User: The target is the biotin attachment protein of Georgenia subflava, possibly just one domain of it: MGRRTGMTDVEFPTVDGSRACLTGLVSVWHVGDGERVEPGRVVAEVELGDVETEVLAPAAGVLRHLVSVDEISAQGVPIARVEQAEE

The starting antibody Fv is: VH: QVQLVQSGAEVKKPGASVKVSCKASGYTFTSSIISWVRQAPGQGIEWMGWIDADNGRTNYAQKVQGRVTMTTDRSTSTAYMDLRSLRSDDTAVYYCARRLERRSRRDRGDGGLDVWGQGTTVTVSS VL: DVVMTQSPLSLPVTLGQPASISCRSSQSLEFGGFLSQLNWFQQRPGQSPRRLIYKVSNRDSGVPDRFSGSGSGTDFTLKISRVEAEDVGFYYCMQDFGGLYTFGGGTKVEIK

Backbone model:
């Protein structure tokens, strides 16, 4: 569980669960580090093998990047975090 | 025009530190990753690491891990490379070079290290 | 750790003749269309490196069409169709594998 009080991880999506170690990368950040997002906002595009897919914000808050464009990552690994304001 | 301009030559003694600057102009600095490389006299090119000017993330080559710190100053569009505990084999020309971080699919046409600084000679001698 | 091996280390050529430089990586980099990002750089005497070719075969702006790149998998080639005096210098390949950069050892091109 990558969730803490006021934070929600954004994970590299799983596109082929039969290959759990399949590596890929974030090819585009549509939302910069420190920018605000709402749930469902497209924040990134990722590539995994020959598959491209979009990554959506899972929660409202401030997006923090955990990887840079073209840096190697893998299915299920956190690539960003949404920081939610605490009350 | 896109340009990276580096600080001037440095002469240091073993055990000292050096901080080289790389000032960017002609593009949005925070859309780039700045790599640092070096070239010892008569030798090839060795990658030292990079810093992401948007999110501050760094990645250092293992050979210099623990001795290098890379930083940026967004207000001056400048990247810095600080190399500590200098040794004579750190004598080299140090270069910065950029890679644009993509914000759209249309930016995918470029590979890395498309623009280079002019180089900064660092000499480490007793 | 990817190792990039260039050959030859020294390449004396006659003006107007072709030149060919080989770069071989120790491992295939294979993660989709742009993960095999092999670049070529030229360093003229006394100058900083200049990128010639990106993503295997794409010439940068202002690079003469006598330069071409090709290859796949582990084997890559830079060709100069007709060497000119200004082409003297060192040539380096570089593999970008997920933000980790590895340069080849370089090839010195000189006019004999």
């Amino acid at each position: 569980m990558g969730r803490r009080t006021g934070m929600t991880d954004v994970e590299f999506p799983t596109v082929d669960g039969s290959r759990a170690c399949l590596t890929g990368l974030v090819s585009v950040w549509h939302v910069g580090d420190g920018e605000r997002v709402e749930p469902g906002r497209v924040v990134a595009e990722v590539e995994l093998g020959d598959v491209e897919t979009e990554v959506l914000a899972p929660a409202a808050g401030v997006l923090r990047h955990l990887v840079s464009v073209d840096e190697i990552s893998a299915q299920g690994v956190p690539i960003a975090r949404v920081e939610q304001a605490e009350e | 025009q896109v340009q990276l301009v580096q600080s001037g030559a440095e002469v240091k003694k073993p055990g000292a530190s050096v901080k080289v600057s790389c000032k960017a102009s002609g593009y949005t600095f925070t859309s780039s990753i700045i790599s640092w490389v070096r070239q010892a006299p008569g030798q090839g090119i060795e990658w030292m690491g990079w810093i992401d000017a948007d999110n501050g993330r760094t990645n250092y080559a293992q050979k210099v891990q623990g001795r290098v710190t890379m930083t940026t100053d967004r207000s001056t569009s400048t990247a810095y490379m600080d190399l500590r505990s200098l040794r004579s084999d750190d004598t080299a020309v140090y270069y910065c070079a950029r890679r644009l971080e993509r914000r759209s699919r249309r930016d995918r046409g470029d590979g890395g290290l498309d623009v280079w600084g002019q180089g900064t000679t660092v000499t480490v001698s007793s | 750790d990817v190792v990039m091996t260039q050959s030859p280390l020294s390449l004396p050529v006659t003006l107007g003749q072709p030149a060919s430089i080989s770069c071989r990586s120790s491992q295939s980099l294979e993660f989709g269309g742009f993960l095999s990002q092999l670049n070529w750089f030229q360093q003229r005497p006394g100058q900083s490196p200049r990128r010639l070719i990106y993503k295997v075969s794409n010439r940068d702006s202002g690079v003469p069409d006598r330069f071409s790149g090709s290859g796949s998998g582990t084997d890559f080639t830079l060709k100069i169709s007709r060497v000119e005096a200004e082409d003297v210098g060192f040539y380096y390949c570089m593999q970008d594998f997920g933000g980790l950069y590895t340069f080849g050892g370089g090839t010195k091109v000189e006019i004999k």

Where do they meet?

Advisor: At an acidic patch built from strands bearing Leu25, Ser27, Glu45, Glu47 and His65, and loops bearing Asp33 and Leu66 through Ile72. Antibody residues are marked HC (heavy chain) or LC (light chain), and unmarked ones are the target's. Numbering is sequential along each chain. All structures and binding effects here are computed, not measured.

User: Each round edits the best design so far, the parent. What does HC Arg102Lys + Arg103Asn do in CDR-H3?

Advisor: It ranks lower, so the parent stays. HC Arg102 forms a salt bridge with Asp70 and a hydrogen bond to the Ser27 backbone, while HC Arg103 only grazes the target. The variant has no reliable pose. Lysine may not reproduce arginine's spread of hydrogen bonds, but the edits cannot be separated.

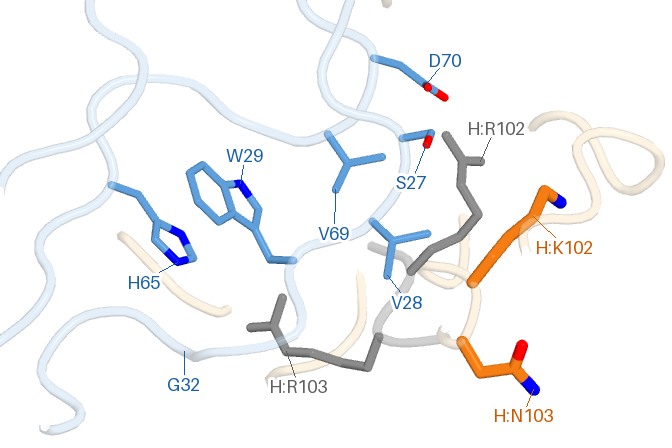
HC Arg102Lys + Arg103Asn near Ser27, Trp29 and Asp70, with old side chains gray, new ones orange and target residues blue. Throughout, dashed lines are the polar contacts of just the one model drawn; the text follows the consensus of the predictions, so the two can differ.

User: And HC Glu101Lys, in the same loop?

Advisor: The modelled interface improves, and this becomes the parent. Both side chains rest on Val69. HC Asp52 gains packing on Ser68, HC Arg105 on Glu52 and LC Phe34 on Gly49, though HC Arg102 loses its Ser27 hydrogen bond. The lysine forms no salt bridge, so the benefit probably comes from a charge better suited to an acidic surface.

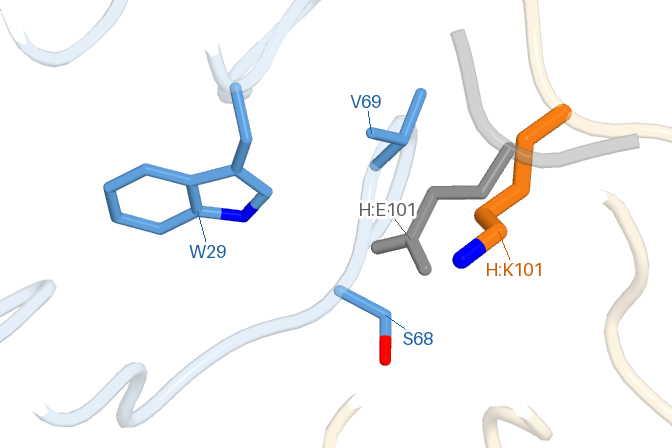
HC Glu101Lys beside Trp29, Ser68 and Val69.

User: What about HC Arg103Gln alone?

Advisor: The ranking is essentially unchanged, and the parent stays. Either residue merely brushes Val28, so this particular positive charge appears dispensable.

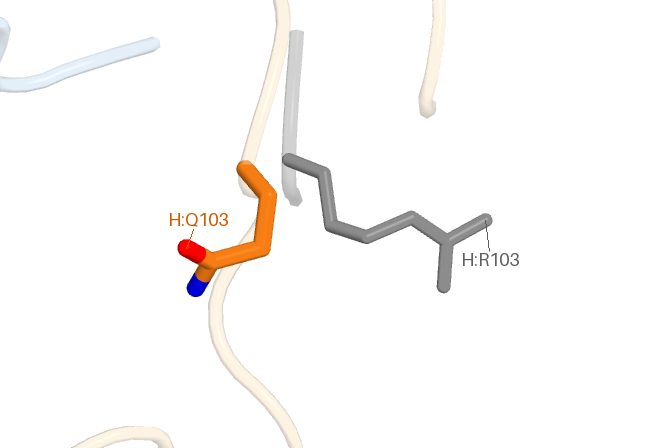
HC Arg103Gln, with no target residue close enough to draw.

User: How does HC Arg57Asn fare in CDR-H2?

Advisor: It is a far poorer predicted binder and is dropped. HC Arg57 lies against Val67 and forms a salt bridge with Glu71. With asparagine, no dependable pose emerges, plausibly because it has neither the reach nor the charge to pair with Glu71.

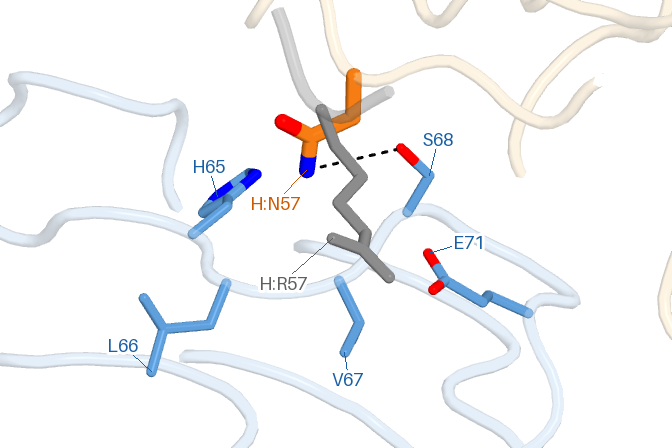
HC Arg57Asn with Leu66, Val67 and Glu71.

User: And nearby HC Asn55Asp?

Advisor: This ranks far lower and is discarded. HC Asn55 packs against Asp33 and His65 and hydrogen-bonds to His65 and the Val67 backbone. The variant's pose is too uncertain to read. Aspartate keeps the shape but brings a negative charge near Asp33, so repulsion is a likely cause.

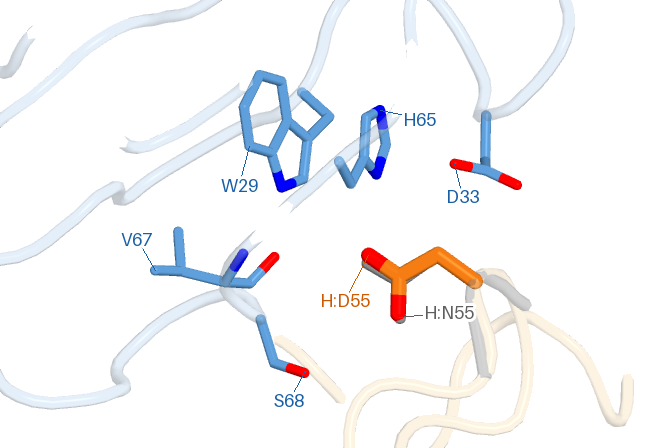
HC Asn55Asp laid onto the parent's pose, with Asp33, His65 and Val67.

User: What happens with HC Asn55Ile + LC Phe34Arg, the latter in CDR-L1?

Advisor: The pair makes a better predicted binder, and both edits carry forward. HC Ile55 gives up the hydrogen bonds but still packs on Asp33 and His65. LC Phe34 lies across Gly24, Leu25, Glu47 and Gly49, whereas LC Arg34 concentrates on Glu47 with a salt bridge. HC Arg57 also gains packing on Glu71. Nonpolar packing and charge pairing could each contribute.

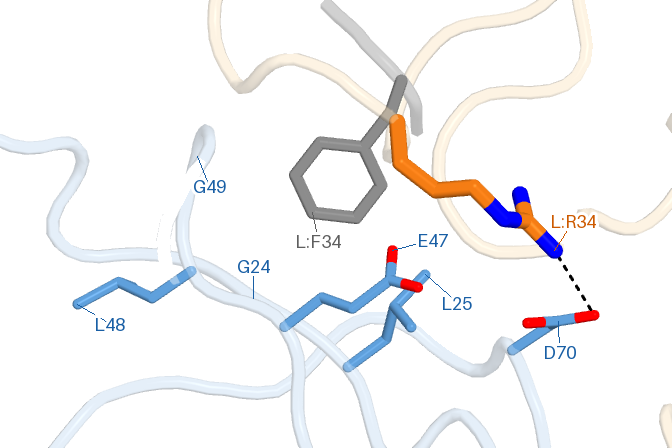
LC Phe34Arg with Leu25, Glu47 and Gly49.

User: What about HC Arg57Lys + Arg102Thr?

Advisor: The modelled interface deteriorates, so neither is kept. HC Lys57 retains the Glu71 salt bridge but loses arginine's packing on Val67 and Glu71. HC Arg102 packs on Ser27 and pairs with Glu47 and Asp70, while the short, neutral threonine hardly reaches the surface. Either loss could account for the result.

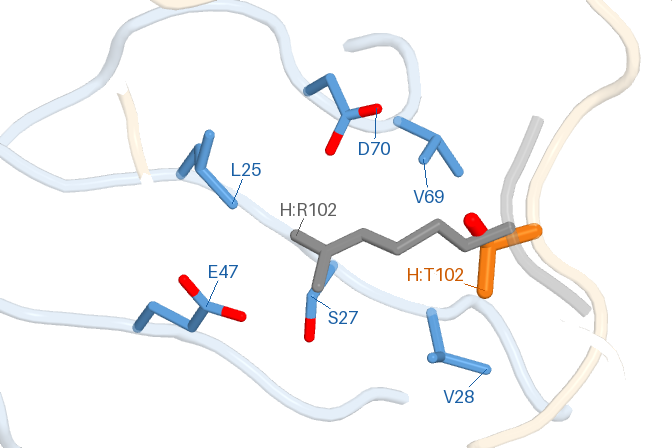
HC Arg102Thr with Ser27, Glu47 and Asp70.

User: And LC Gly33Ser + Gly99Leu, in CDR-L1 and CDR-L3?

Advisor: This ranks higher and becomes the parent. LC position 33 just shifts its glancing contact from Gly49 to Asp50. LC Gly99 only skims Asp70, but LC Leu99 packs on Asp70 and Glu71 and makes a backbone-to-backbone hydrogen bond with Asp70. LC Phe97 moves from Ile72 to Leu25, LC Leu100 takes up Ile72, and HC Arg99 loses its hydrogen bond to the Val69 backbone. The contacts suggest a better-seated CDR-L3, though the leucine is not tested alone.

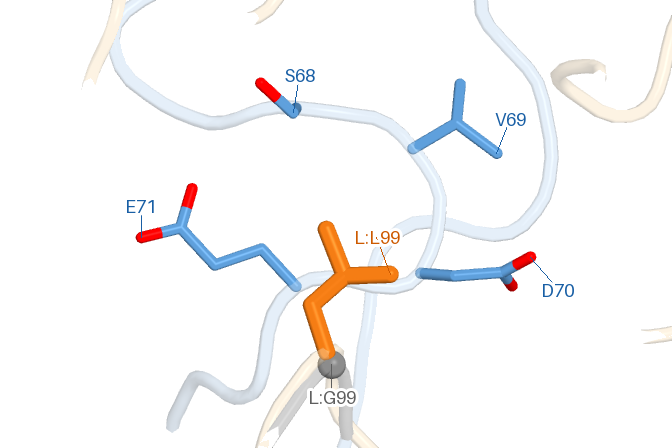
LC Gly99Leu against Val69, Asp70 and Glu71.

User: What does HC Arg57Tyr do?

Advisor: It ranks much lower, and the parent stands. Here HC Arg57 hydrogen-bonds to the Leu66 backbone besides holding Val67 and Glu71. The tyrosine variant finds no trustworthy pose. A neutral ring cannot form the salt bridge, which suggests that bulk is no substitute.

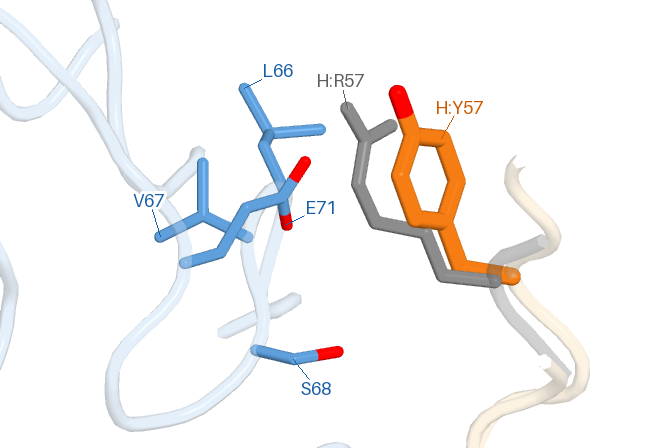
HC Arg57Tyr laid onto the parent's pose, with Leu66, Val67 and Glu71.

User: And HC Ile55Asn + Arg103Ser?

Advisor: The modelled interface deteriorates sharply, and both are dropped. HC Asn55 keeps Asp33 but loses His65, while HC position 103 still just grazes Val28. The pose shifts, costing HC Trp50 and HC Asp52 their packing on Ser68, and HC Arg57 its packing on Glu71. The reversion looks the likelier cause, but earlier parents accommodate asparagine, so context or the serine may matter.

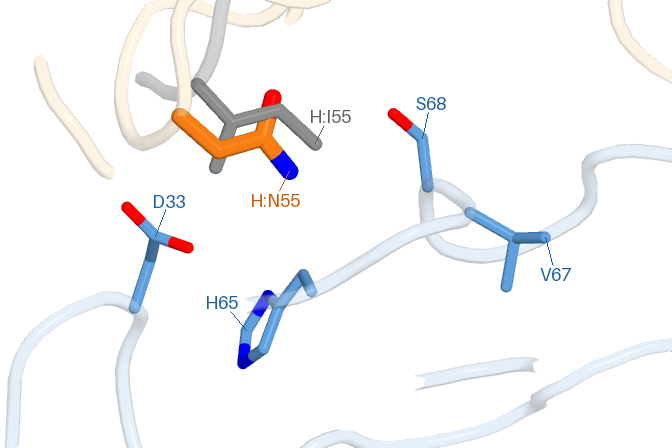
HC Ile55Asn with Asp33, His65 and Ser68.

User: How about LC Gly98Glu + Leu100Tyr in CDR-L3?

Advisor: It is a poorer predicted binder and is not retained. LC Glu98 packs on Leu25 and Ile72 but lacks the glycine's backbone hydrogen bond with Ile72. LC Tyr100 has no stable contact, whereas the leucine rests on Ile72. LC Phe97 also loses Leu25, and LC Leu99 its backbone bond with Asp70. The larger side chains may unseat the loop.

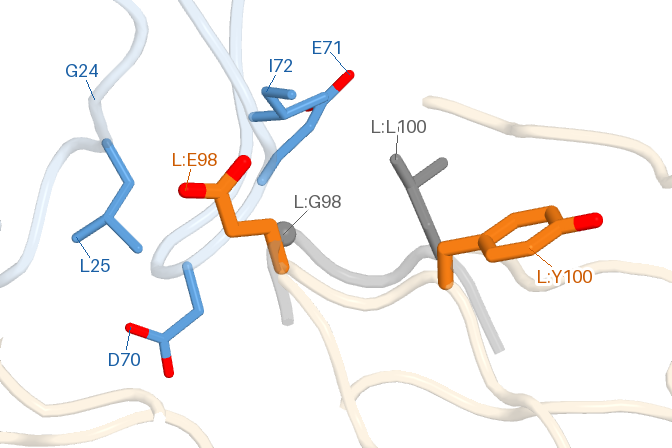
LC Gly98Glu + Leu100Tyr with Leu25, Asp70 and Ile72.

User: What about HC Arg99Phe in CDR-H3 + LC Gly32His in CDR-L1?

Advisor: The combination ranks lower, leaving the parent in place. HC Phe99 still packs on Asp70 but cannot keep arginine's salt bridge to it. LC position 32 stays peripheral, brushing Cys21 and Gly49 instead of Gly49 and Asp50. LC Leu99 loses its backbone bond with Asp70 too, so a looser hold on that aspartate is a plausible explanation.

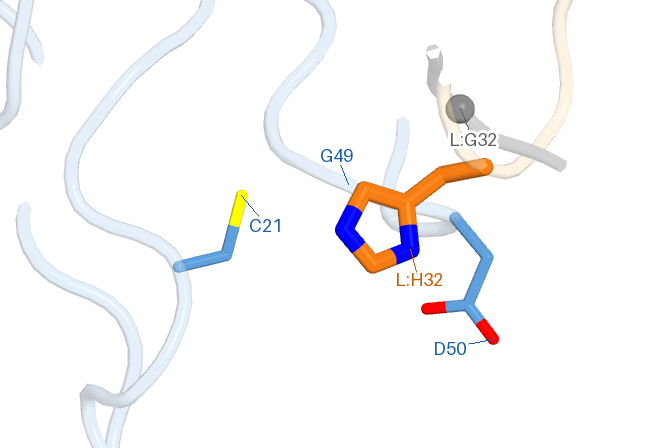
LC Gly32His near Cys21, Gly49 and Asp50.

User: And HC Arg57Pro?

Advisor: It is a much poorer predicted binder and is set aside. Proline only skims Leu66 and Ser68, giving up the Leu66 hydrogen bond, the Val67 packing and the Glu71 salt bridge. Like asparagine and tyrosine, it lacks the long, charged side chain this spot seems to need.

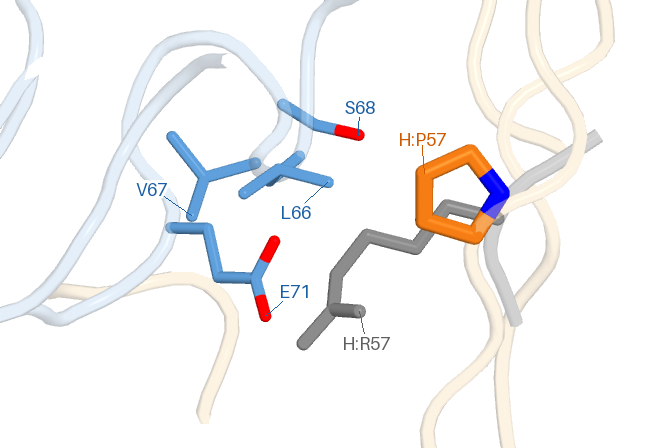
HC Arg57Pro with Leu66, Ser68 and Glu71.

User: What comes of HC Trp50Ile in CDR-H2 + LC Leu35Lys in CDR-L1?

Advisor: The modelled interface deteriorates, and the parent stays. The broad ring of HC Trp50 covers Ser68 and Glu71, while isoleucine makes no lasting contact. LC position 35 makes none with either residue, though LC Arg34 gains packing on Leu25. Losing the ring is the more visible cost, but an indirect effect of the lysine remains possible.

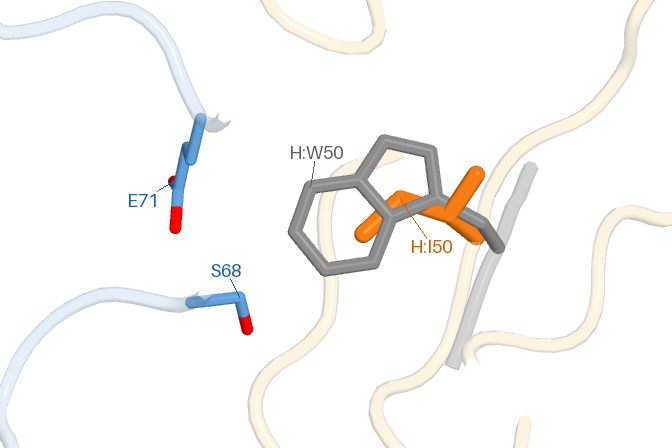
HC Trp50Ile beside Ser68 and Glu71.

User: And HC Ile55Thr on its own?

Advisor: It ranks lower and is dropped. Threonine keeps Asp33 but loses His65, and new packing by HC Arg57 on Leu66 and LC Phe97 on Ile72 does not compensate. Threonine is branched like isoleucine but smaller and more polar, so a nonpolar surface reaching His65 appears useful.

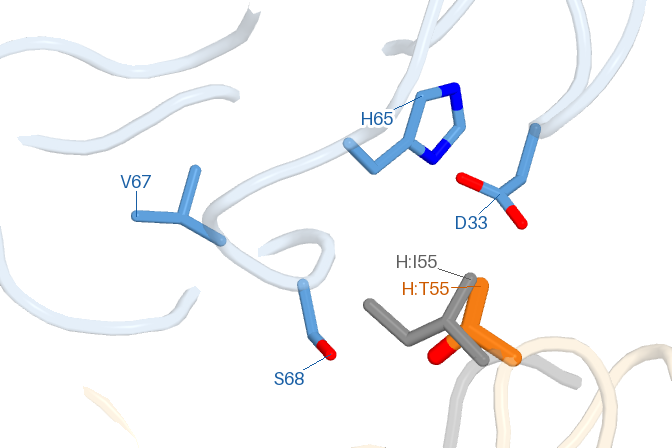
HC Ile55Thr with Asp33 and His65.

User: What about HC Ile55Leu + LC Leu35Ile?

Advisor: The two designs rank about level, so the parent is retained. HC Leu55 packs on Asp33 and His65 as isoleucine does, HC Arg57 adds packing on Leu66, and LC position 35 still has no steady contact. Either medium-sized aliphatic residue seems to fit at HC position 55.

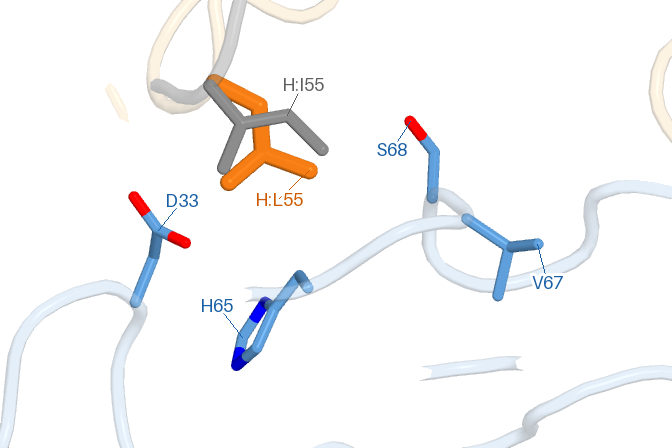
HC Ile55Leu with Asp33 and His65.

User: And HC Ile55Phe + LC Leu99Phe?

Advisor: This ranks far lower, and neither edit is kept. HC Phe55 leaves Asp33 and His65 for Ser68, where HC Trp50 and HC Asp52 lose their packing. LC Phe99 still packs on Asp70 and Glu71 but loses the backbone bond. HC Lys101 comes off Val69, while LC Phe97 gains Ile72. One or both rings may be too bulky.

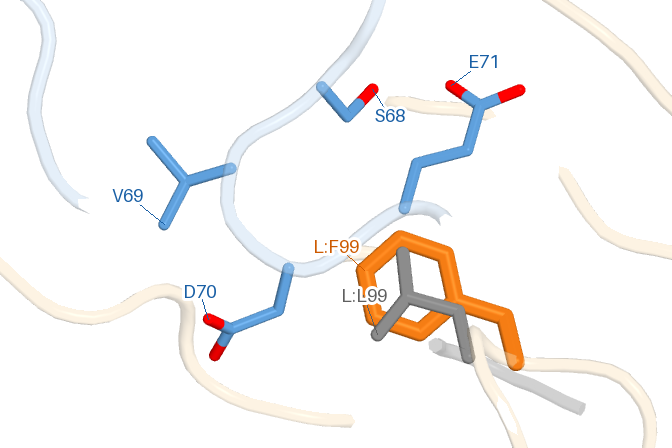
LC Leu99Phe with Val69, Asp70 and Glu71.

User: Which design is best overall?

Advisor: The one carrying HC Asn55Ile + Glu101Lys and LC Gly33Ser + Phe34Arg + Gly99Leu. It is a far better predicted binder than the start, with a confidently modelled interface: VH: QVQLVQSGAEVKKPGASVKVSCKASGYTFTSSIISWVRQAPGQGIEWMGWIDADIGRTNYAQKVQGRVTMTTDRSTSTAYMDLRSLRSDDTAVYYCARRLKRRSRRDRGDGGLDVWGQGTTVTVSS VL: DVVMTQSPLSLPVTLGQPASISCRSSQSLEFGSRLSQLNWFQQRPGQSPRRLIYKVSNRDSGVPDRFSGSGSGTDFTLKISRVEAEDVGFYYCMQDFGLLYTFGGGTKVEIK

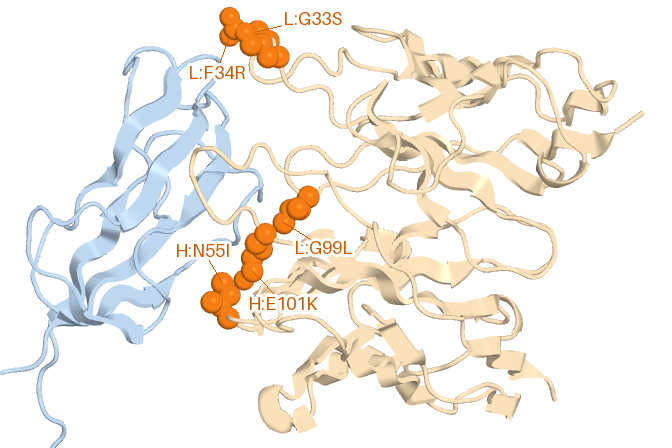
The whole final complex, with the target pale blue, the binder pale orange and side chains that differ from the start as orange spheres.

User: What does this target want from a binder?

Advisor: The predictions favor positive charges placed against its carboxylates. The clearest case is HC Arg57, which pairs with Glu71 while holding Leu66 and Val67. HC Arg99 pairs with Asp70, and HC Arg102 with Asp70 and Glu47, though both are only changed alongside other edits. Lysine is preferred to glutamate at HC position 101, over Val69. LC Arg34 is less certain, since its Glu47 salt bridge is not among the best design's main contacts.

They also favor well-sized packing groups: isoleucine or leucine at HC position 55 against Asp33 and His65, and the HC Trp50 ring over Ser68 and Glu71. In CDR-L3, LC Phe97 covers Leu25 and LC Leu100 covers Ile72, while LC Gly98 and LC Leu99 make backbone hydrogen bonds with Ile72 and Asp70.

The predictions argue against acidic residues at HC positions 55 and 101, neutral replacements for HC Arg57 and a small polar residue in place of HC Ile55. From paired edits, they also caution against an aromatic ring at HC position 55 or extra bulk at LC positions 98 to 100.